# A nanobody against the UNC-112 PH domain

The target is the pleckstrin homology (PH) domain of UNC-112, the kindlin of Caenorhabditis elegans.

Target sequence: VPELADYLKYMKPKKLAAFKGFKRAFFSFRDLYLSYHQSSSDVNSAPLGHFSLKGCEVSQDVSVGQQKYHIKLLLPTAEGMIDFILKCDSEHQYARWMAACRLASR

Starting nanobody: QVQLQESGGGLVQAGGSLRLSCAGSGRFSSLLRIAWFRQAPGKEREFVSSIFIESGLIVYRDSVKGRFTIARDNAANAVYLQMNSLKPEDTAVYYCAAINNLLDRTYWGQGTQVTVSS

The predicted pose of the binder on its target:
């Protein structure tokens, strides 16, 4: 059972820019891993992404002005640091997910 | 960039077993998911199983659960698919893929033929 699970929006670096803007996915947080699927009905299938937040930088994203409820995850990769942006729909969701991300990043 | 080489395919009677291997040209990055896909003649390529390198998270297609087992051998820099209780419907070319979900990049092997006779 995941510790948190919500629909959130996300955006990956523009280098992969077939899609501009945010996509929606079902995110789950368990055992310090972040996973996401296209919908909550897909959770028994391979996730679209699954990665550890350990050692990554977590911040409020201020790169594009009014970024309310955006969480910026700065992830190390073999090709350098990349930004993975989460968009929450409310202050309550943001507080829960920011706390979880900060805990996992330690 | 990683290059992948599948091996272990062949002809086997129904109920038999085969073990496929996916060997990488270099060490698998912790960010990769190594997956097996298969494609039968006239059908679209379909997912079979995968393993995330860092976490060890494993996923199976429902139709192979209990019959197939995916495992990683770090010493050999390889991922294996043990296929037991094979059925004629498992006949396909099996492909290994290394998937980087963060960068939306997939590296494919050349494929190995698996044929299950009745």
């Amino acid at each position: 059972v995941p510790e948190l699970a919500d629909y959130l929006k996300y955006m990956k670096p523009k280098k992969l820019a077939a899609f501009k803007g945010f996509k929606r996915a079902f995110f789950s947080f368990r055992d310090l891993y972040l996973s996401y699927h296209q919908s909550s009905s897909d959770v028994n299938s391979a996730p679209l992404g699954h990665f550890s937040l350990k050692g990554c930088e977590v911040s409020q994203d201020v790169s594009v002005g009014q970024q309310k409820y955006h969480i910026k995850l700065l992830l190390p990769t073999a090709e350098g640091m990349i930004d993975f942006i989460l968009k929450c729909d409310s202050e309550h969701q943001y507080a829960r997910w920011m706390a979880a991300c900060r805990l996992a990043s330690r | 960039q990683v290059q992948l080489q599948e091996s272990g395919g062949g002809l086997v009677q129904a109920g038999g077993s085969l073990r496929l291997s996916c060997a990488g040209s270099g060490r698998f990055s912790s960010l990769l998911r190594i997956a097996w896909f298969r494609q039968a003649p006239g059908k679209e390529r379909e997912f079979v199983s995968s393993i995330f390198i860092e976490s060890g998270l494993i996923v199976y297609r429902d139709s192979v659960k209990g019959r197939f087992t995916i495992a990683r051998d770090n010493a050999a820099n390889a991922v294996y698919l043990q296929m037991n209780s094979l059925k004629p419907e498992d006949t396909a070319v099996y492909y290994c893929a290394a998937i980087n979900n963060l960068l939306d990049r997939t590296y494919w092997g050349q494929g190995t033929q698996v044929t299950v006779s009745s």

The site spans two neighbouring stretches of the target. One runs from loop residues S45 to P47 into a strand carrying H50 and F51, with Y33 nearby. The other is the loop from T77 to E79, flanked by the strand residues L75, I82 and F84. The nanobody's CDR2 lies on the first stretch and CDR1 touches the second, while CDR3 reaches both, along with the target's K12.

All structures and binding effects here are computed, not measured. Numbering is sequential along each chain and follows no antibody scheme. Each step edits the nanobody and is compared with the template, the best design up to that point.

## Step 1: L57H

With L57H, the modelled complex seems more loosely bound. In the template, L57 of CDR2 packs against the target's P47 and H50. The variant has no reliable pose, so its contacts are unknown, but a polar imidazole may cover those rings less well than leucine does.

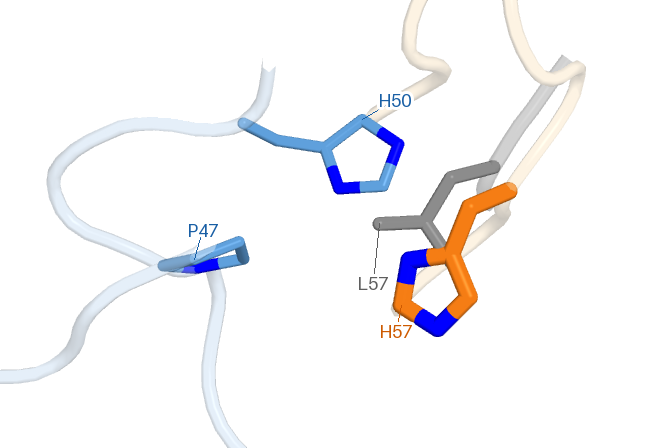
L57H beside target P47 and H50, with the old side chain gray, the new one orange and target residues blue, as in all the close-ups. In every panel, a dashed line is a polar contact in that particular model; only those that persist from model to model count as bonds in the text.

## Step 2: F52P

F52P is predicted to be a much weaker binder than the template. F52, also in CDR2, shares the target's P47 and H50 with L57. Proline removes the aromatic ring and constrains the backbone, and either could explain why the variant finds no convincing placement.

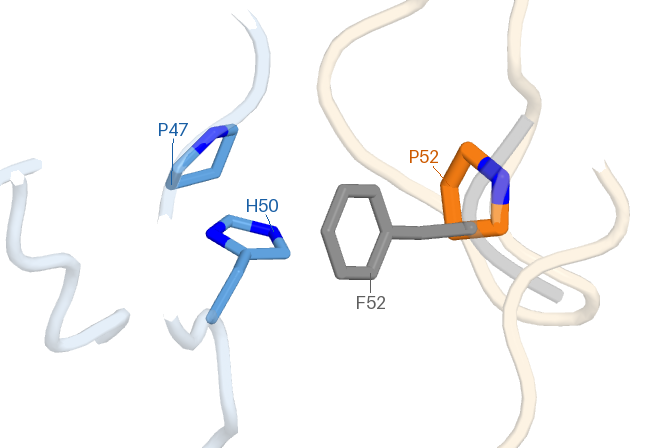
F52P laid onto the template's pose, near target P47 and H50.

## Step 3: R105G

R105G roughly matches the template in predicted binding and is not kept. Glycine gives up the CDR3 salt bridge to target E79, and the binder's S55 and N101 lose some contacts. Meanwhile its R33 and E54 gain hydrogen bonds to the target backbone at P47 and S52, respectively, and its F47 meets A46. Either the bridge is worth little or these gains offset it.

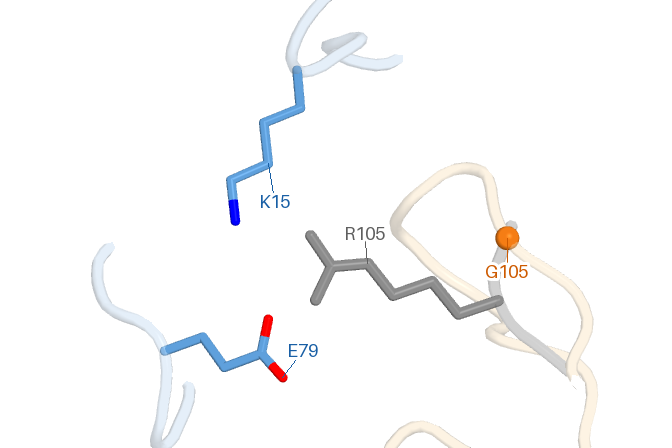
R105G with target K15 and E79.

## Step 4: F52K

With F52K, the computed complex looks far looser. No dependable pose emerges. Lysine puts a flexible, charged chain where a flat ring covered the target's P47 and H50, and burying that charge would probably be costly.

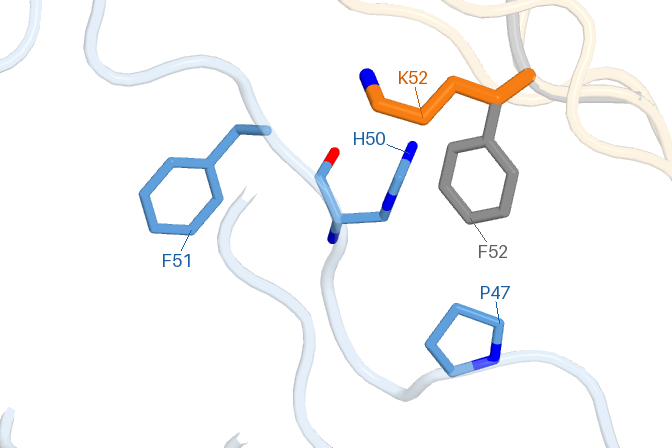
F52K superposed on the template's pose, with target P47, H50 and F51.

## Step 5: D104T

D104T is expected to bind more weakly than the template. D104 in CDR3 forms a salt bridge with target K12, which the neutral threonine cannot replace. The variant's placement is uncertain, but the result suggests that this charge pair matters more than the one with E79.

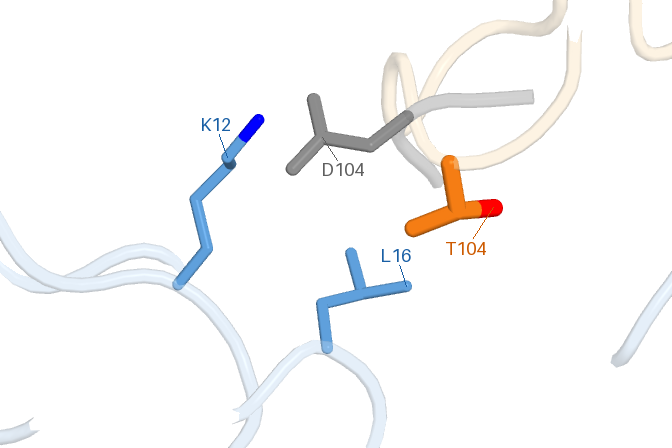
D104T laid onto the template's pose, near target K12 and L16.

## Step 6: L31D

L31D far outperforms the template in the prediction and takes its place. Leucine at this CDR1 position simply rests on target T77. Aspartate keeps that contact and adds a hydrogen bond to the backbone of A78. In CDR3, L102 and L103 now reach T77 too, and the L102 backbone bonds to target K12. My reading is that a short hydrogen-bond acceptor anchors the target loop and helps CDR3 settle against it.

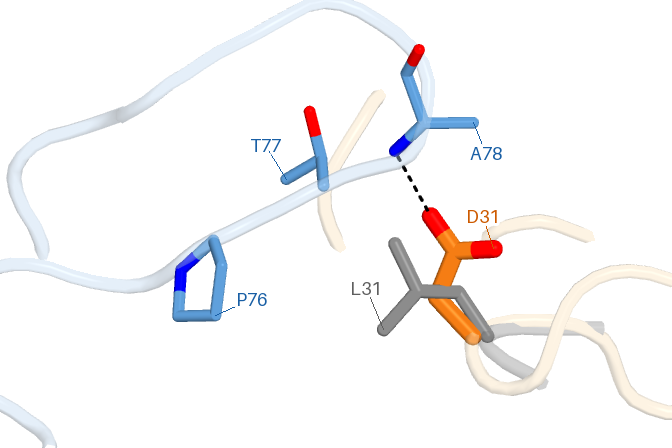
L31D beside target P76, T77 and A78.

## Step 7: F52S

With F52S, the modelled complex again seems much more loosely bound, and its pose is unresolved. Serine is too small to cover the target's P47 and H50. It brings neither lysine's charge nor proline's constraint, so the simplest explanation for all three results is the missing aromatic surface.

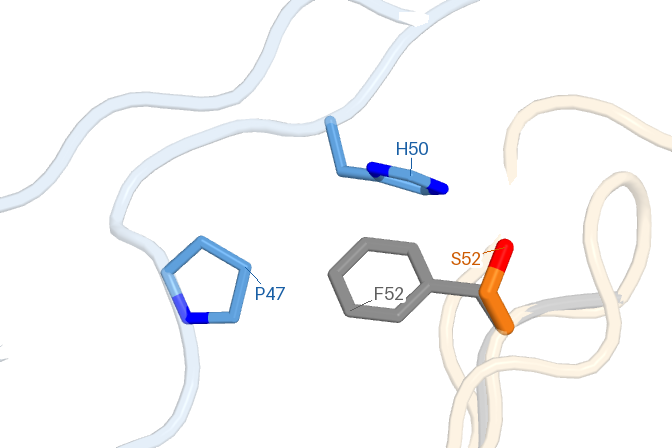
F52S superposed on the template's pose, with target P47 and H50.

## Step 8: D31F and L102Y

The variant carrying D31F and L102Y is predicted to be a far weaker binder. Phenylalanine cannot make D31's hydrogen bond to target A78. Tyrosine brings bulk and a hydroxyl to the largely hydrophobic patch that L102 occupies, formed by target F51, L75, T77, I82 and F84. Without a trustworthy pose or separate edits, the blame cannot be divided.

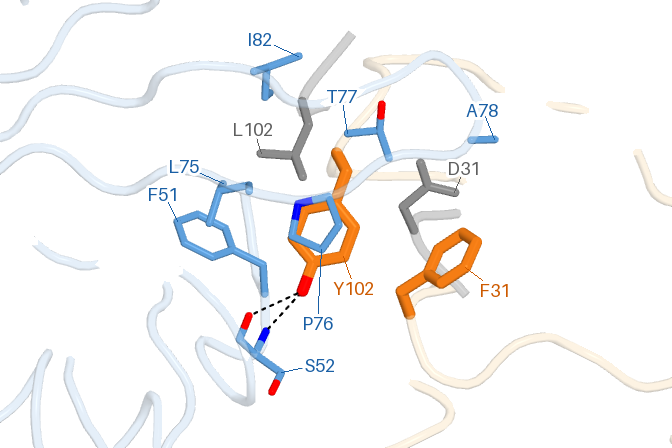
D31F and L102Y with target residues including F51, L75, T77, A78 and I82.

## Step 9: L57F

L57F underperforms the template in predicted binding. The phenyl ring still packs on target P47 but loses leucine's contact with H50. Since histidine also fares worse here, the position may prefer a branched aliphatic shape to a flat ring.

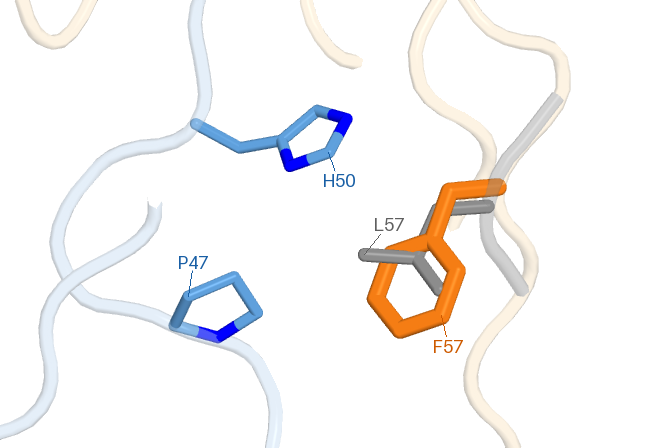
L57F beside target P47 and H50.

## Step 10: S29T

With S29T, the computed complex seems about as tightly bound, and the template stays. S29 in CDR1 only grazes target A78, whereas threonine packs against it. So small a contact at the rim apparently adds little.

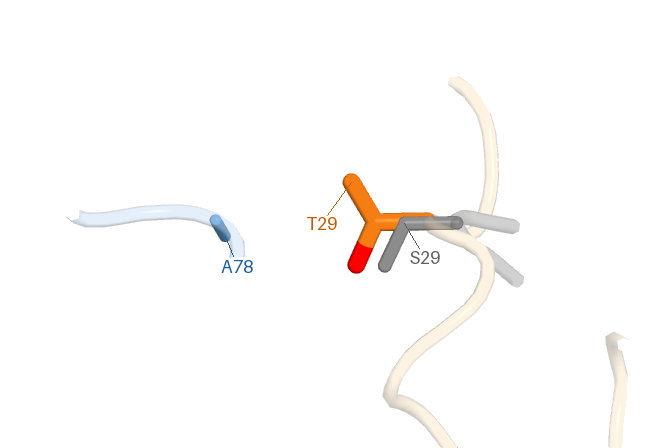
S29T next to target A78.

## Step 11: R33Q and N101F

R33Q with N101F gives a stronger predicted binder, and both edits are carried forward. Position 33 in CDR1 just brushes the target's A46 and P47, before and after. In CDR3, F101 gives up asparagine's packing on target L48 and its hydrogen bond to that residue's backbone. It keeps the backbone bond to K12 and lies along G49, H50 and F51, while the binder's E54 gains a bond to the S52 backbone.

Glycine leaves a strand's surface open for a ring to lie close, so N101F is the likelier contributor, though neither edit is tested alone.

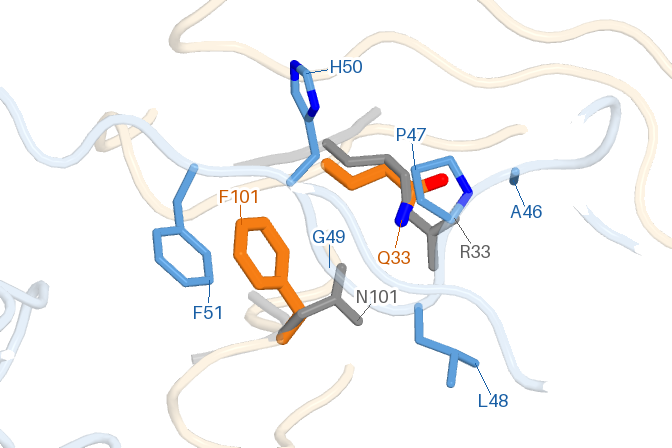
R33Q and N101F along the target stretch from A46 to F51.

## Step 12: F101Y and R105L

Together, F101Y and R105L fall short of the template's predicted binding. Y101 retains the ring's contacts and adds a hydrogen bond to the backbone of target H50. L105 hardly reaches E79, so that salt bridge goes. The binder's E54 also loses its bond to S52, and L102 loses K12 and L75. The earlier tolerance of R105G casts some suspicion on the tyrosine, but the template and the replacement both differ here.

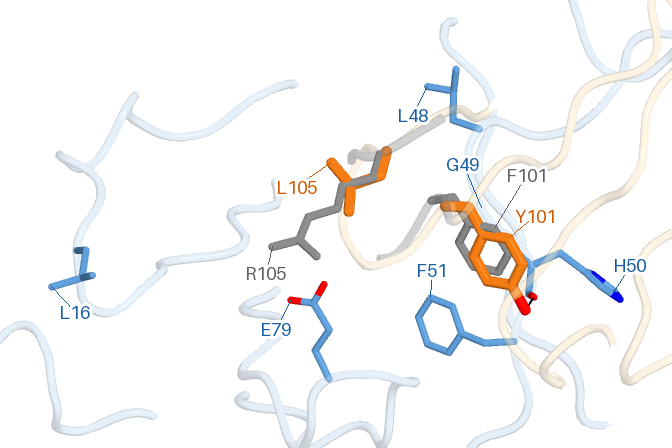
F101Y and R105L with target residues including G49, H50, F51 and E79.

## Step 13: I58T

With I58T, the modelled complex seems about as tight as before, and the edit is dropped. Although position 58 lies in CDR2 between two contacting residues, neither side chain makes lasting contact with the target.

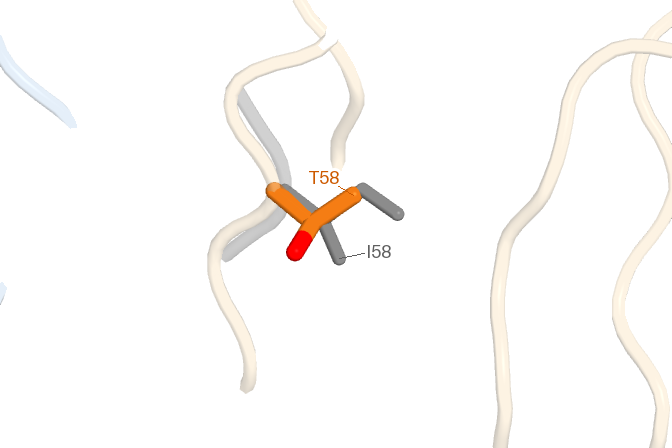
I58T, with no target residue close enough to be drawn.

## Step 14: S30Q and V59S

The variant with S30Q and V59S is expected to bind more strongly and becomes the template. Position 30 in CDR1 stays clear of the target. In CDR2, V59 packs on target S45 and A46, whereas serine touches only A46, and the binder's F52 now extends to G49. A smaller side chain may let CDR2 sit closer, but the contacts explain the gain only weakly and S30Q could contribute indirectly.

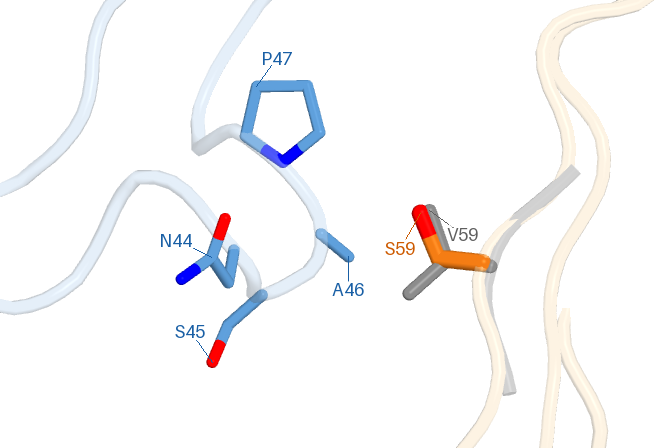
V59S beside target N44, S45, A46 and P47.

## Step 15: S55L and F101E

S55L with F101E ranks far below the template in predicted binding. In CDR2, L55 spreads from the target's Y33 and H50 onto F51 and S52, but forfeits serine's hydrogen bond to H50, and neighbouring E54 loses its hold on Y33 and S52. E101 gains a salt bridge with target K12 and a hydrogen bond to Y36, yet leaves the G49 to F51 surface. The new contacts apparently do not repay the lost ones, though either edit could dominate.

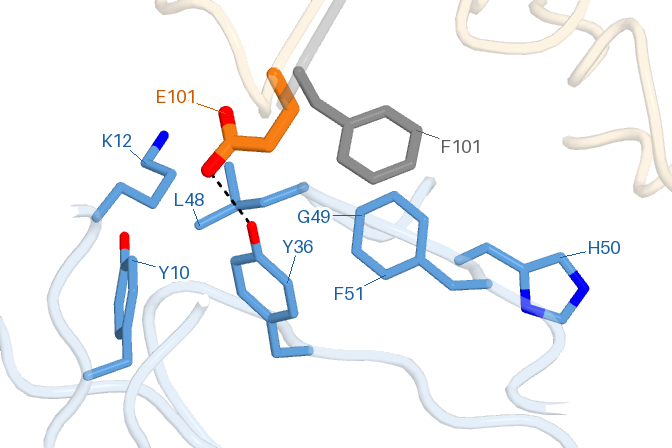
F101E with target residues including K12, Y36, L48, G49, H50 and F51.

## Step 16: S50H and L103Y

With S50H and L103Y, the computed complex looks much looser. The binder's S50 in CDR2 only skims target A46, while L103 in CDR3 rests on T77 and E79. Both replacements are larger and might crowd the interface, but the pose is too uncertain to tell.

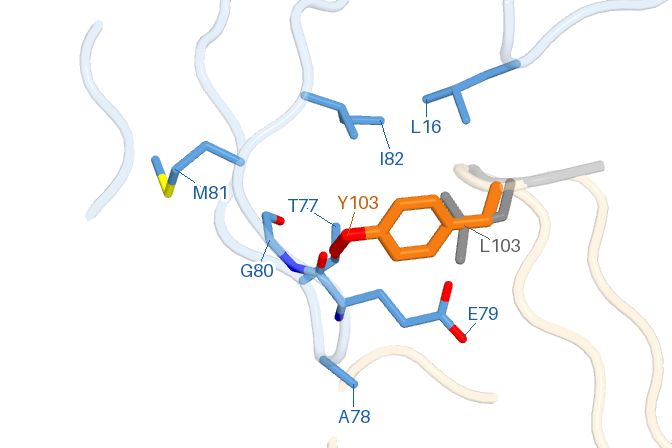
L103Y beside target residues including T77, A78, E79 and I82.

## Step 17: L57F and L103Y

Combining L57F and L103Y makes a far weaker predicted binder. This time F57 touches both P47 and H50 of the target. Y103 keeps leucine's partners, hydrogen-bonds to T77 and reaches I82. However, the binder's D31 loses its packing on T77, and E54 its packing on Y33 and S52. L57F is already unfavorable alone, but the large drop in both L103Y variants suggests that tyrosine also disturbs the fit.

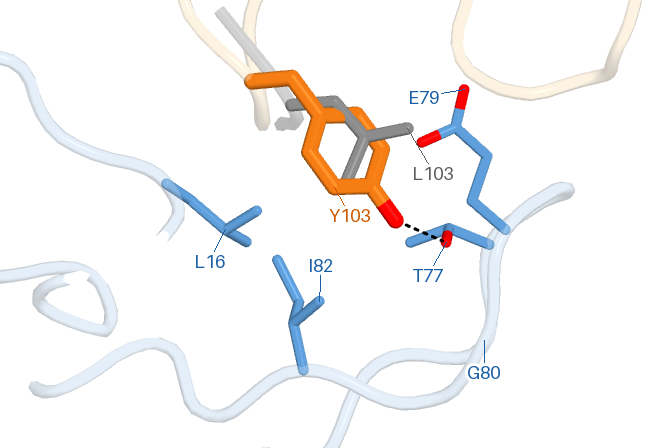
L103Y with target L16, T77, E79, G80 and I82.

## Step 18: S29Y and F52Y

S29Y with F52Y trails the template in predicted binding. Y29 packs on target A78, and Y52 keeps the phenylalanine's contacts while adding a hydrogen bond to the P47 backbone. Elsewhere, the binder's E54 lets go of S52 and L102 loses its backbone bond to K12. The drop is milder than with non-aromatic residues at 52, consistent with a need for the ring, but it cannot be assigned to either tyrosine.

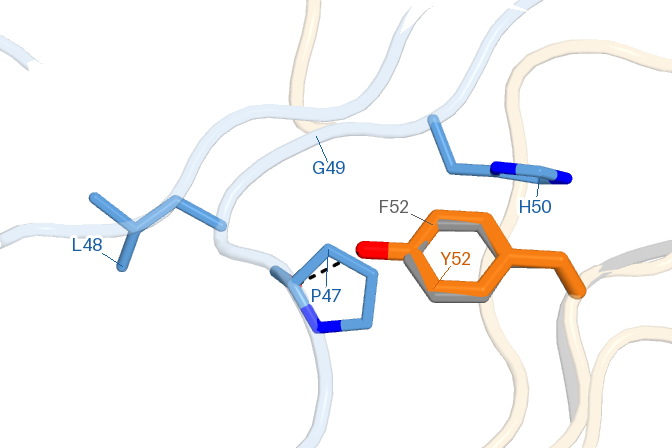
F52Y beside target P47, L48, G49 and H50.

## The resulting design

The best design overall is the template from step 14, carrying S30Q, L31D, R33Q, V59S and N101F. It is predicted to bind far better than the starting nanobody, and its interface is modelled with confidence.

Final sequence: QVQLQESGGGLVQAGGSLRLSCAGSGRFSQDLQIAWFRQAPGKEREFVSSIFIESGLISYRDSVKGRFTIARDNAANAVYLQMNSLKPEDTAVYYCAAINFLLDRTYWGQGTQVTVSS

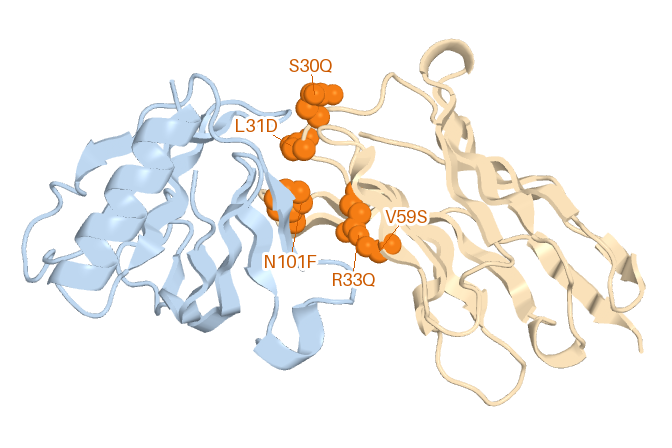
The final complex, with the target pale blue, the nanobody pale orange and the side chains that differ from the start as orange spheres.

## What this target wants

The predictions favor hydrophobic cover over the target's P47 to F51 stretch. That means phenylalanine at binder position 52, leucine at 57 and probably phenylalanine at 101. Beside them, the binder's S55 hydrogen-bonds to H50, E54 holds Y33 and S52, and a small serine at 59 appears to suit A46.

At the target's T77 loop, they favor aspartate at binder position 31, the clearest gain from a single edit, with leucines at 102 and 103 alongside. Target K12 is best met by an acidic residue at 104 and by the CDR3 backbone. The binder's R105 looks more negotiable, and positions 29 and 58 tolerate threonine.

The models argue against removing the ring at 52, introducing one at 57 or neutralizing 104. Tyrosine at 102 or 103 is also suspect, though tested only in pairs. Above all, they discourage judging an edit by its own new hydrogen bond, since several variants gain one while losing contacts elsewhere and are predicted to bind less well.